Swapping residues in a minibinder against a MarR regulator

The target is a MarR family transcriptional regulator from Actinomycetes.

Target sequence: MSEEEPVRWLGEDELRAWINLAKVLLTLPGALESQLLRDADLTLLGYLILARLSAVPGESLRMSEIAEMANGSLPRISHAVARLEDRGWVTREVCTGQGRRFTTATLTEAGRAHLAAAAPAHVTTVRRLVTDPLGEDFVRVGRAVERIVEALGLPTEILKPE

Starting binder sequence: SMLDEMYAVYDEANAFRLKVRAGINMSDAKLEARLSYHIPQIEKILVAAQAYLDKYGPKLPEELYKDLIIAQDARYDTLDEHKAHRAAARARQ

Predicted structure:
Amino acid sequence: MSEEEPVRWLGEDELRAWINLAKVLLTLPGALESQLLRDADLTLLGYLILARLSAVPGESLRMSEIAEMANGSLPRISHAVARLEDRGWVTREVCTGQGRRFTTATLTEAGRAHLAAAAPAHVTTVRRLVTDPLGEDFVRVGRAVERIVEALGLPTEILKPE
Amino acid sequence: SMLDEMYAVYDEANAFRLKVRAGINMSDAKLEARLSYHIPQIEKILVAAQAYLDKYGPKLPEELYKDLIIAQDARYDTLDEHKAHRAAARARQ
């Protein structure tokens, strides 16, 4: 926002929509994490890391690539991956490629099995809290939210764009 | 301290790349100038951190070594992204 421009206050309809979004932002992550902790002994971030690893070739990523999930917060991702490694669900290895060293995180067989066991209940929860209430609107809302993701400087291209 | 200043400059560069991803409203000439300012700053901390890793890396606790390697790899990613944005800005001019 320009330092000399007047404030572009939200109109009545915009404010109503924003308040609803703010309620979701304040409550949905906790609801999802409570379900994951109860059913799978996973944090939300831990689940998403396992899921991301399972979706890529070799089920392995550089730690810096995983950190993109948390807007480049390496301490947060390093801590989360360390917890997954303690449980035997991920392993970390220092590798060398083209004269550079990097650390990879790789999904283990136990991690793959744990994710597979955890996923049905988690998907059911996502369906109940998010996709079913939105119905046919869910995909359209997801596409609209991509513009917010881009405005936050977050990657939208974990999978190649169409 | 001097190390604190180096890391503060790196944090500035890292924050700037996120703004570029988000669609910074800046001319290509100004964008190039800002990226050209940051690139040597990132290179400087890469060199200093690599020297530390080369000297002390084999002696570090395994978890600390892994974390330092993670941080170094992320700095290479930031540098590569800066260079890519600079090349694109130059091509548009």

Every structure and every effect on binding described here is computed, and none is measured.

Round 1 changes the binder from Y to H at position 10 and from D to E at position 80. Y10, in the first helix, has no lasting contact with the target, while D80, in the third, forms a salt bridge with target R100. How does the pair compare with the start?

Result: it is predicted to bind better and becomes the incumbent. H10 hydrogen-bonds to the backbone of target G72 and rests against L74, and binder N14 gains a hydrogen bond to the backbone of target N71. E80 loses the bridge, and binder I70 leaves target L74. The new grip on this target loop is the likeliest explanation, though neither swap is tested alone.

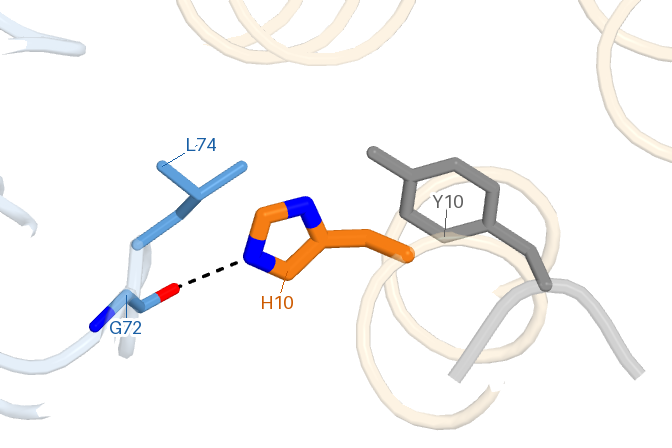
Y to H at position 10 beside target G72 and L74, with the old binder laid onto the new pose, the old side chain gray, the new one orange and target residues blue. Dashes in these pictures mark polar contacts in a single prediction; the description keeps to bonds found in a majority of the models.

Round 2 tries N to Y at position 14 and A to G at position 22, both in the first helix. N14 holds that hydrogen bond to target N71, and A22 lies against target A151. What follows from enlarging one and shrinking the other?

Result: the variant scores below the incumbent. Y14 only grazes target N71 and G72, and G22 only brushes E150, A151 and G153. Contacts gained elsewhere apparently fail to make up for the lost hydrogen bond and packing.

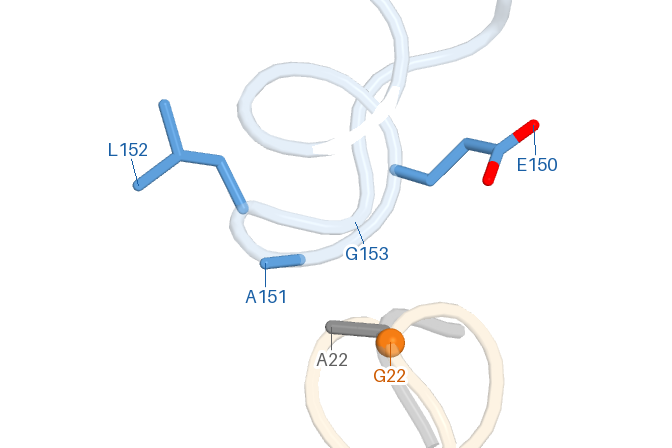
A to G at position 22, with target E150, A151, L152 and G153.

Round 3 makes one swap, Q to E at position 50. Q50, in the second helix, has no regular partner on the target. What does a negative charge do here?

Result: predicted binding is greatly reduced. The binder can no longer be placed with confidence, so no contacts are available to explain the drop.

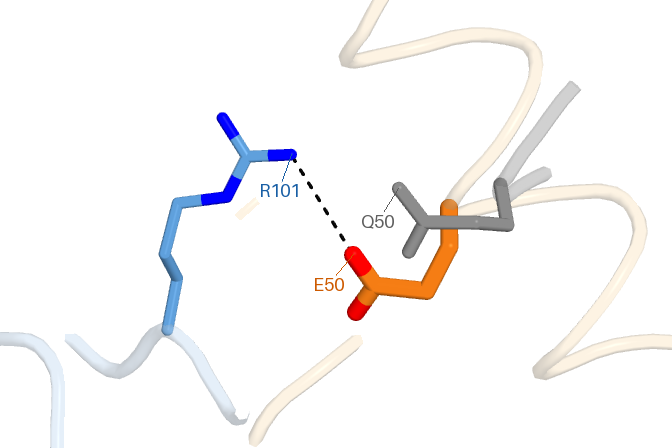
Q to E at position 50, with target R101.

Round 4 combines Y to I at position 7 with Y to F at position 76. Y7, in the first helix, leans on target L74 and P75, and Y76, in the third, lies along target R100. How do two more hydrophobic side chains fare?

Result: they come out behind in the prediction. F76 keeps its contact with R100, but I7 loses touch with the target, and binder H10 lets go of target G72 and L74. The shorter isoleucine probably cannot cover the patch that the tyrosine ring reaches.

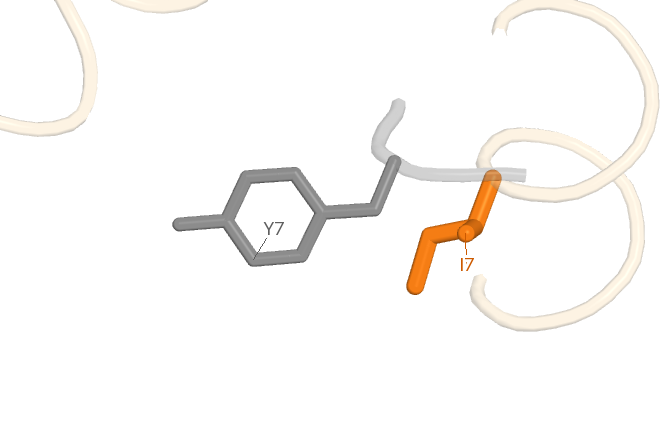
Y to I at position 7, with the old binder laid onto the new pose and no target residue near enough to draw.

Round 5 brings L to T at position 18 and E to D at position 63. L18, in the first helix, lightly touches target N71, L152 and G153. E63, in the third, bridges to target R92 and sits near the like-charged E85. Does shortening both matter?

Result: the pair is predicted to bind far worse, with no reliable placement. Aspartate may fall short of R92, or threonine may unsettle the first helix, but the two effects cannot be separated.

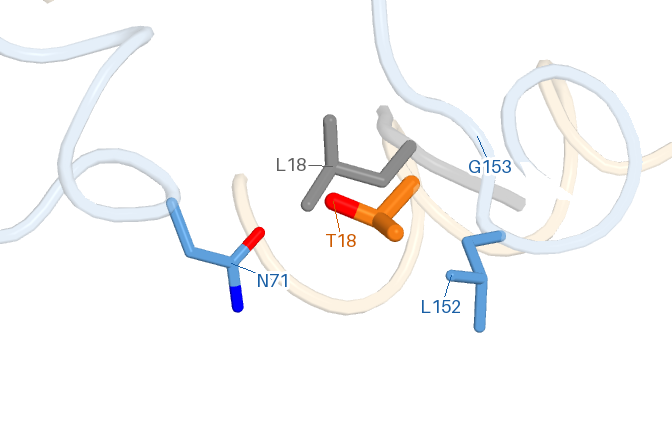
L to T at position 18, with target N71, L152 and G153.

Round 6 pairs D to Q at position 73 with Y to F at position 76. D73, in the third helix, forms a salt bridge with target R62, hydrogen-bonds to S64 and nestles against R62 and F102. Y76 rests on target R100. What happens with a neutral amide and a plain ring?

Result: the variant scores far below the incumbent, and its position on the target is uncertain. Since F76 kept its contact in round 4, suspicion falls on glutamine, which is longer than aspartate and has no charge to offer R62.

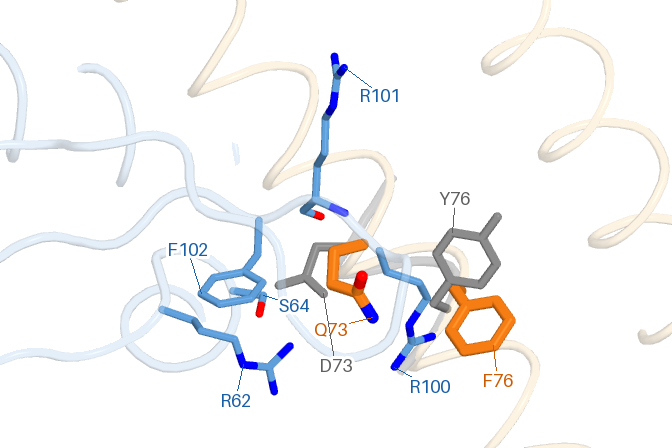
D to Q at position 73 and Y to F at position 76, laid onto the earlier design's pose, with target R62, S64, R100, R101 and F102.

Round 7 tests A to G at position 22 with I to E at position 24. A22 touches target A151, while I24, in a binder loop, makes no consistent contact. Which way does the prediction move?

Result: predicted binding is essentially unchanged, and the incumbent stays. G22 skims the target around A151 and E24 finds no partner, suggesting that the alanine's packing contributes little.

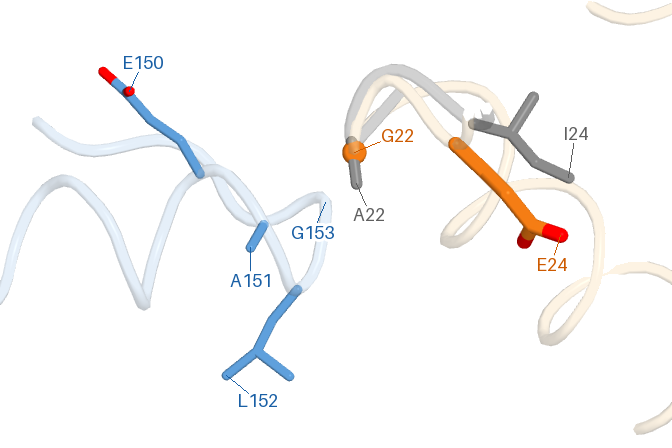
A to G at position 22 and I to E at position 24, with target E150, A151, L152 and G153.

Round 8 joins Q to E at position 50 with R to L at position 75, in the third helix. Neither old residue has a lasting contact with the target. What do they do together?

Result: the pair is predicted to strengthen binding greatly and becomes the incumbent. E50 forms a salt bridge with target R101, while L75 makes no regular contact. The bridge cannot be the whole story, because E50 alone fared badly on the same incumbent in round 3. Leucine may steady the helical bundle, or removing the arginine may free E50 to face the target, but the contacts do not settle this.

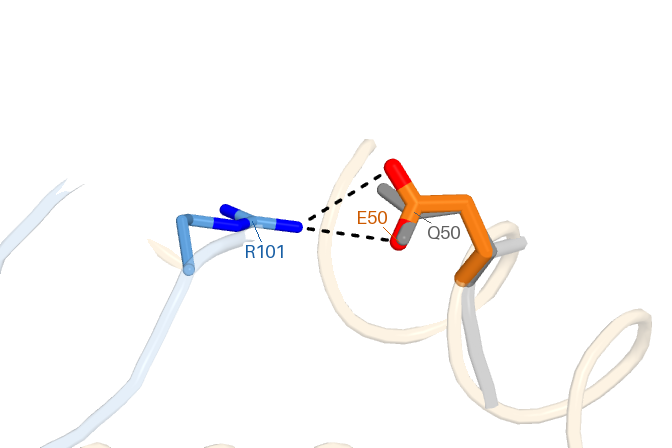
Q to E at position 50, with target R101.

Round 9 makes R to L at position 17 and D to N at position 73. R17, in the first helix, just reaches target E68. D73 now bridges to both target R62 and R100, besides touching S64 and F102. How much do these two charges matter?

Result: the variant is predicted to bind worse. N73 keeps the S64 hydrogen bond and the F102 contact but loses both bridges. L17 has no partner, and binder H10 loses its bond to target G72. Asparagine closely matches aspartate in shape, so the missing charge is a plausible cause.

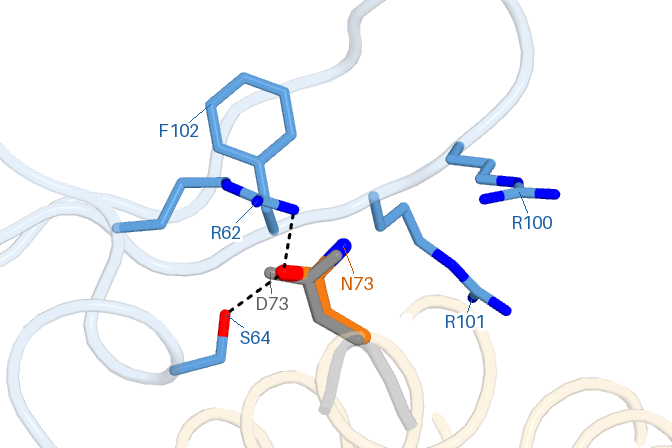
D to N at position 73, with target R62, S64, R100, R101 and F102.

Round 10 swaps D to L at position 73 and D to W at position 77. These acids, a turn apart in the third helix, both pair with target R62 and R100. How do hydrophobic side chains compare?

Result: they come out far behind in the prediction, with no trustworthy binding position. Neither can form a salt bridge, and their bulk probably crowds this polar patch.

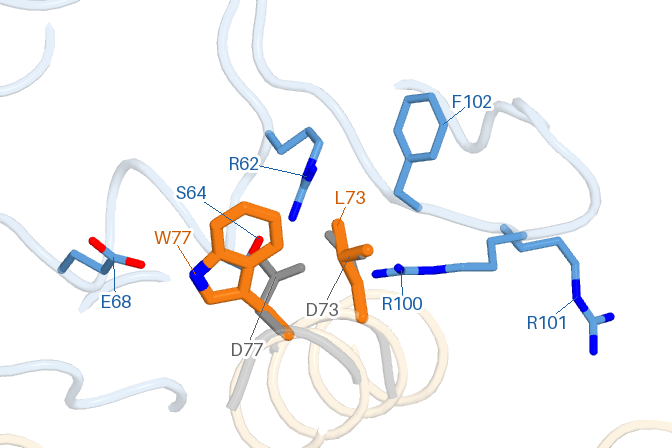
D to L at position 73 and D to W at position 77, laid onto the earlier design's pose, with target R62, S64, E68, R100, R101 and F102.

Round 11 changes only D to N at position 67. D67, in the third helix, hydrogen-bonds to target S78. Does this acid need its charge?

Result: the variant scores about level with the incumbent and is not kept. N67 preserves the hydrogen bond, presumably because a serine hydroxyl pairs readily with an amide too.

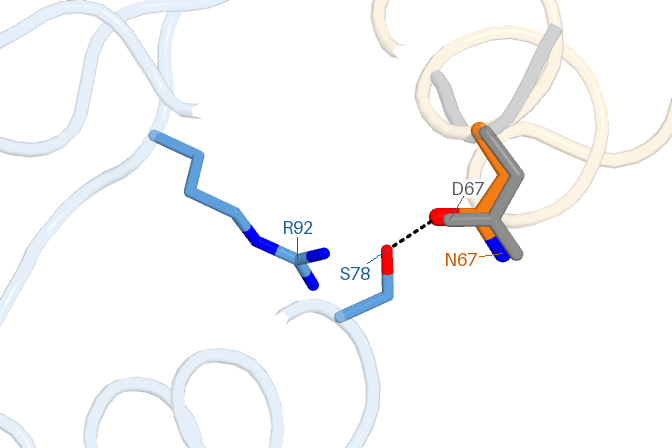
D to N at position 67, with target S78 and R92.

Round 12 tries L to A at position 18 and I to K at position 70. L18 grazes target L152, G153 and L154, and I70, in the third helix, sits against target M63 and T103. What do a smaller residue and a charged one bring?

Result: the pair is predicted to weaken binding sharply. The binder adopts a different pose in which neither new residue holds a contact. Lysine likely suits the surface at M63 poorly, though both rounds that replace L18 go badly, so its loss may also count.

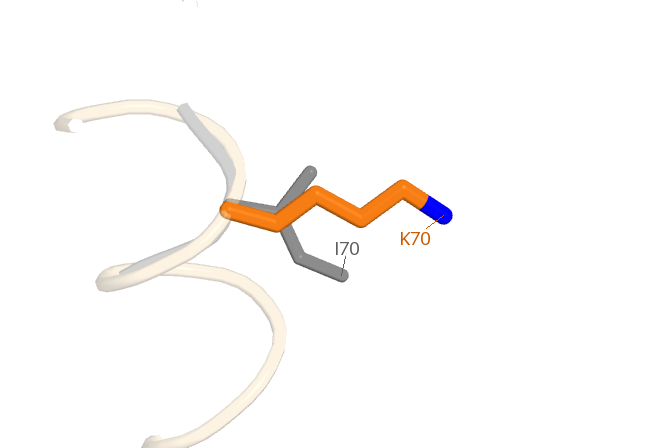
I to K at position 70, with the old binder laid onto the new pose and no target residue near enough to draw.

Round 13 combines A to G at position 22 with A to E at position 84. A22 still meets target A151, and A84, in the third helix, has no regular target contact. Is there any effect?

Result: predicted binding stays much the same, as does the incumbent. G22 again brushes the target and E84 finds no partner. Binder H10 trades its hydrogen bond to target G72 for simple packing, with little apparent consequence.

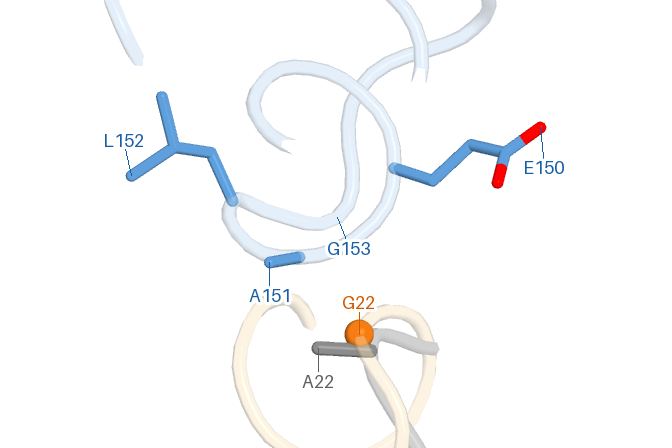
A to G at position 22, with target E150, A151, L152 and G153.

Round 14 makes N to Y at position 14 by itself. In the present incumbent, N14 only skims target N71 and G72. How does the ring do here?

Result: predicted binding is improved, and this variant becomes the incumbent. Y14 settles against N71 and G72, probably covering the loop better than asparagine. In round 2 the same swap gave up a hydrogen bond, made only slight contact and came with G22, any of which could account for the difference.

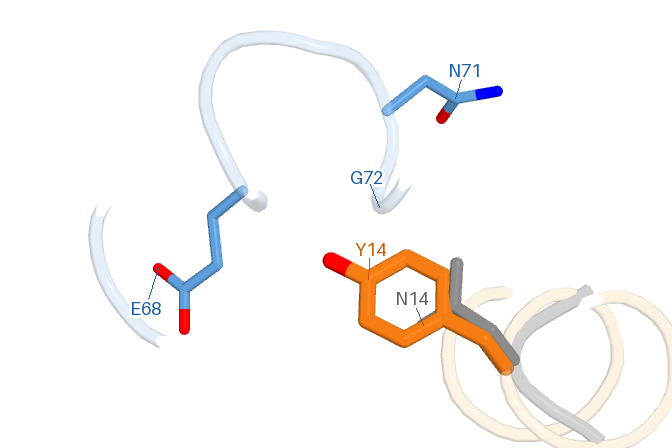
N to Y at position 14, with target E68, N71 and G72.

Round 15 tests D to E at position 77. D77 now bridges to target R62 and hydrogen-bonds to S64. Does the length of the acid matter?

Result: the variant comes out about even in the prediction and is not carried forward. E77 keeps both interactions, so the site seems to accommodate either length.

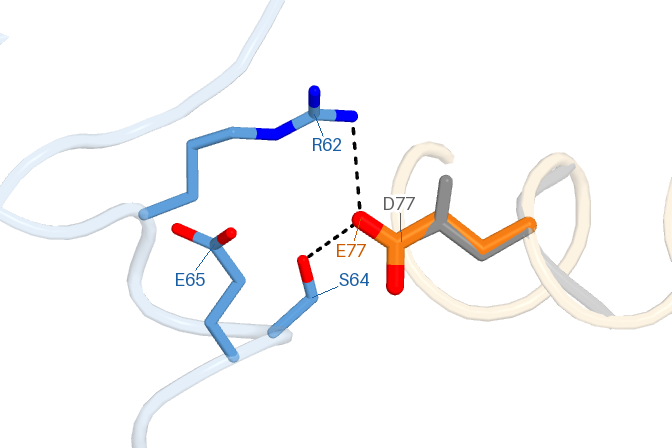
D to E at position 77, with target R62, S64 and E65.

The best design overall is the round 14 variant, which is predicted to bind far better than the start. It carries H10, Y14, E50, L75 and E80, and in its modelled complex E80 has recovered the salt bridge to target R100.

Final binder sequence: SMLDEMYAVHDEAYAFRLKVRAGINMSDAKLEARLSYHIPQIEKILVAAEAYLDKYGPKLPEELYKDLIIAQDALYDTLEEHKAHRAAARARQ

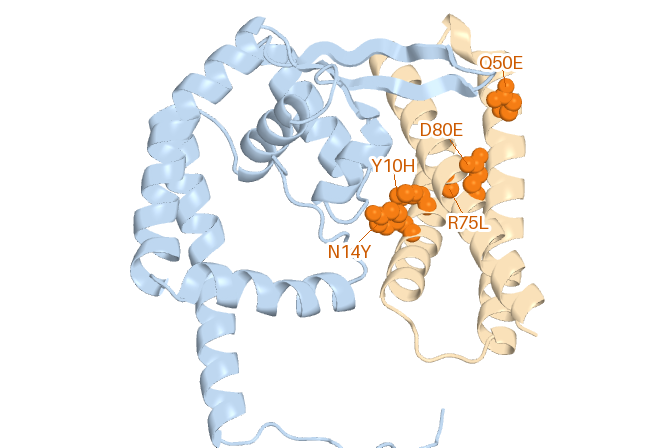
The whole final complex, with the target pale blue, the binder pale orange and side chains that differ from the start as orange spheres.

The predictions favor a binder that meets this target's arginines with acids. Binder D73 and either D or E at position 77 serve target R62 and S64, E80 meets R100, and E63 meets R92. Binder E50 pairs with target R101, but is favored only in company with L75. Opposite target S78, either D or N at position 67 supplies the hydrogen bond.

They also favor rings on the first helix, with binder Y7, H10 and Y14 covering the target from N71 to P75. On the third helix, hydrophobic I69 lies against target V94, R101 and F102, and I70 against M63 and T103. Binder positions 22, 24 and 84 appear tolerant of the swaps tried.

The changes to avoid are removing the charge at binder position 73, putting hydrophobic bulk at 73 and 77, shrinking Y7 or L18, shortening E63 and placing lysine at 70. Each was tried alongside another swap, so these cautions are inferences. Positions 14 and 50 show that a swap's predicted effect can reverse with the rest of the sequence.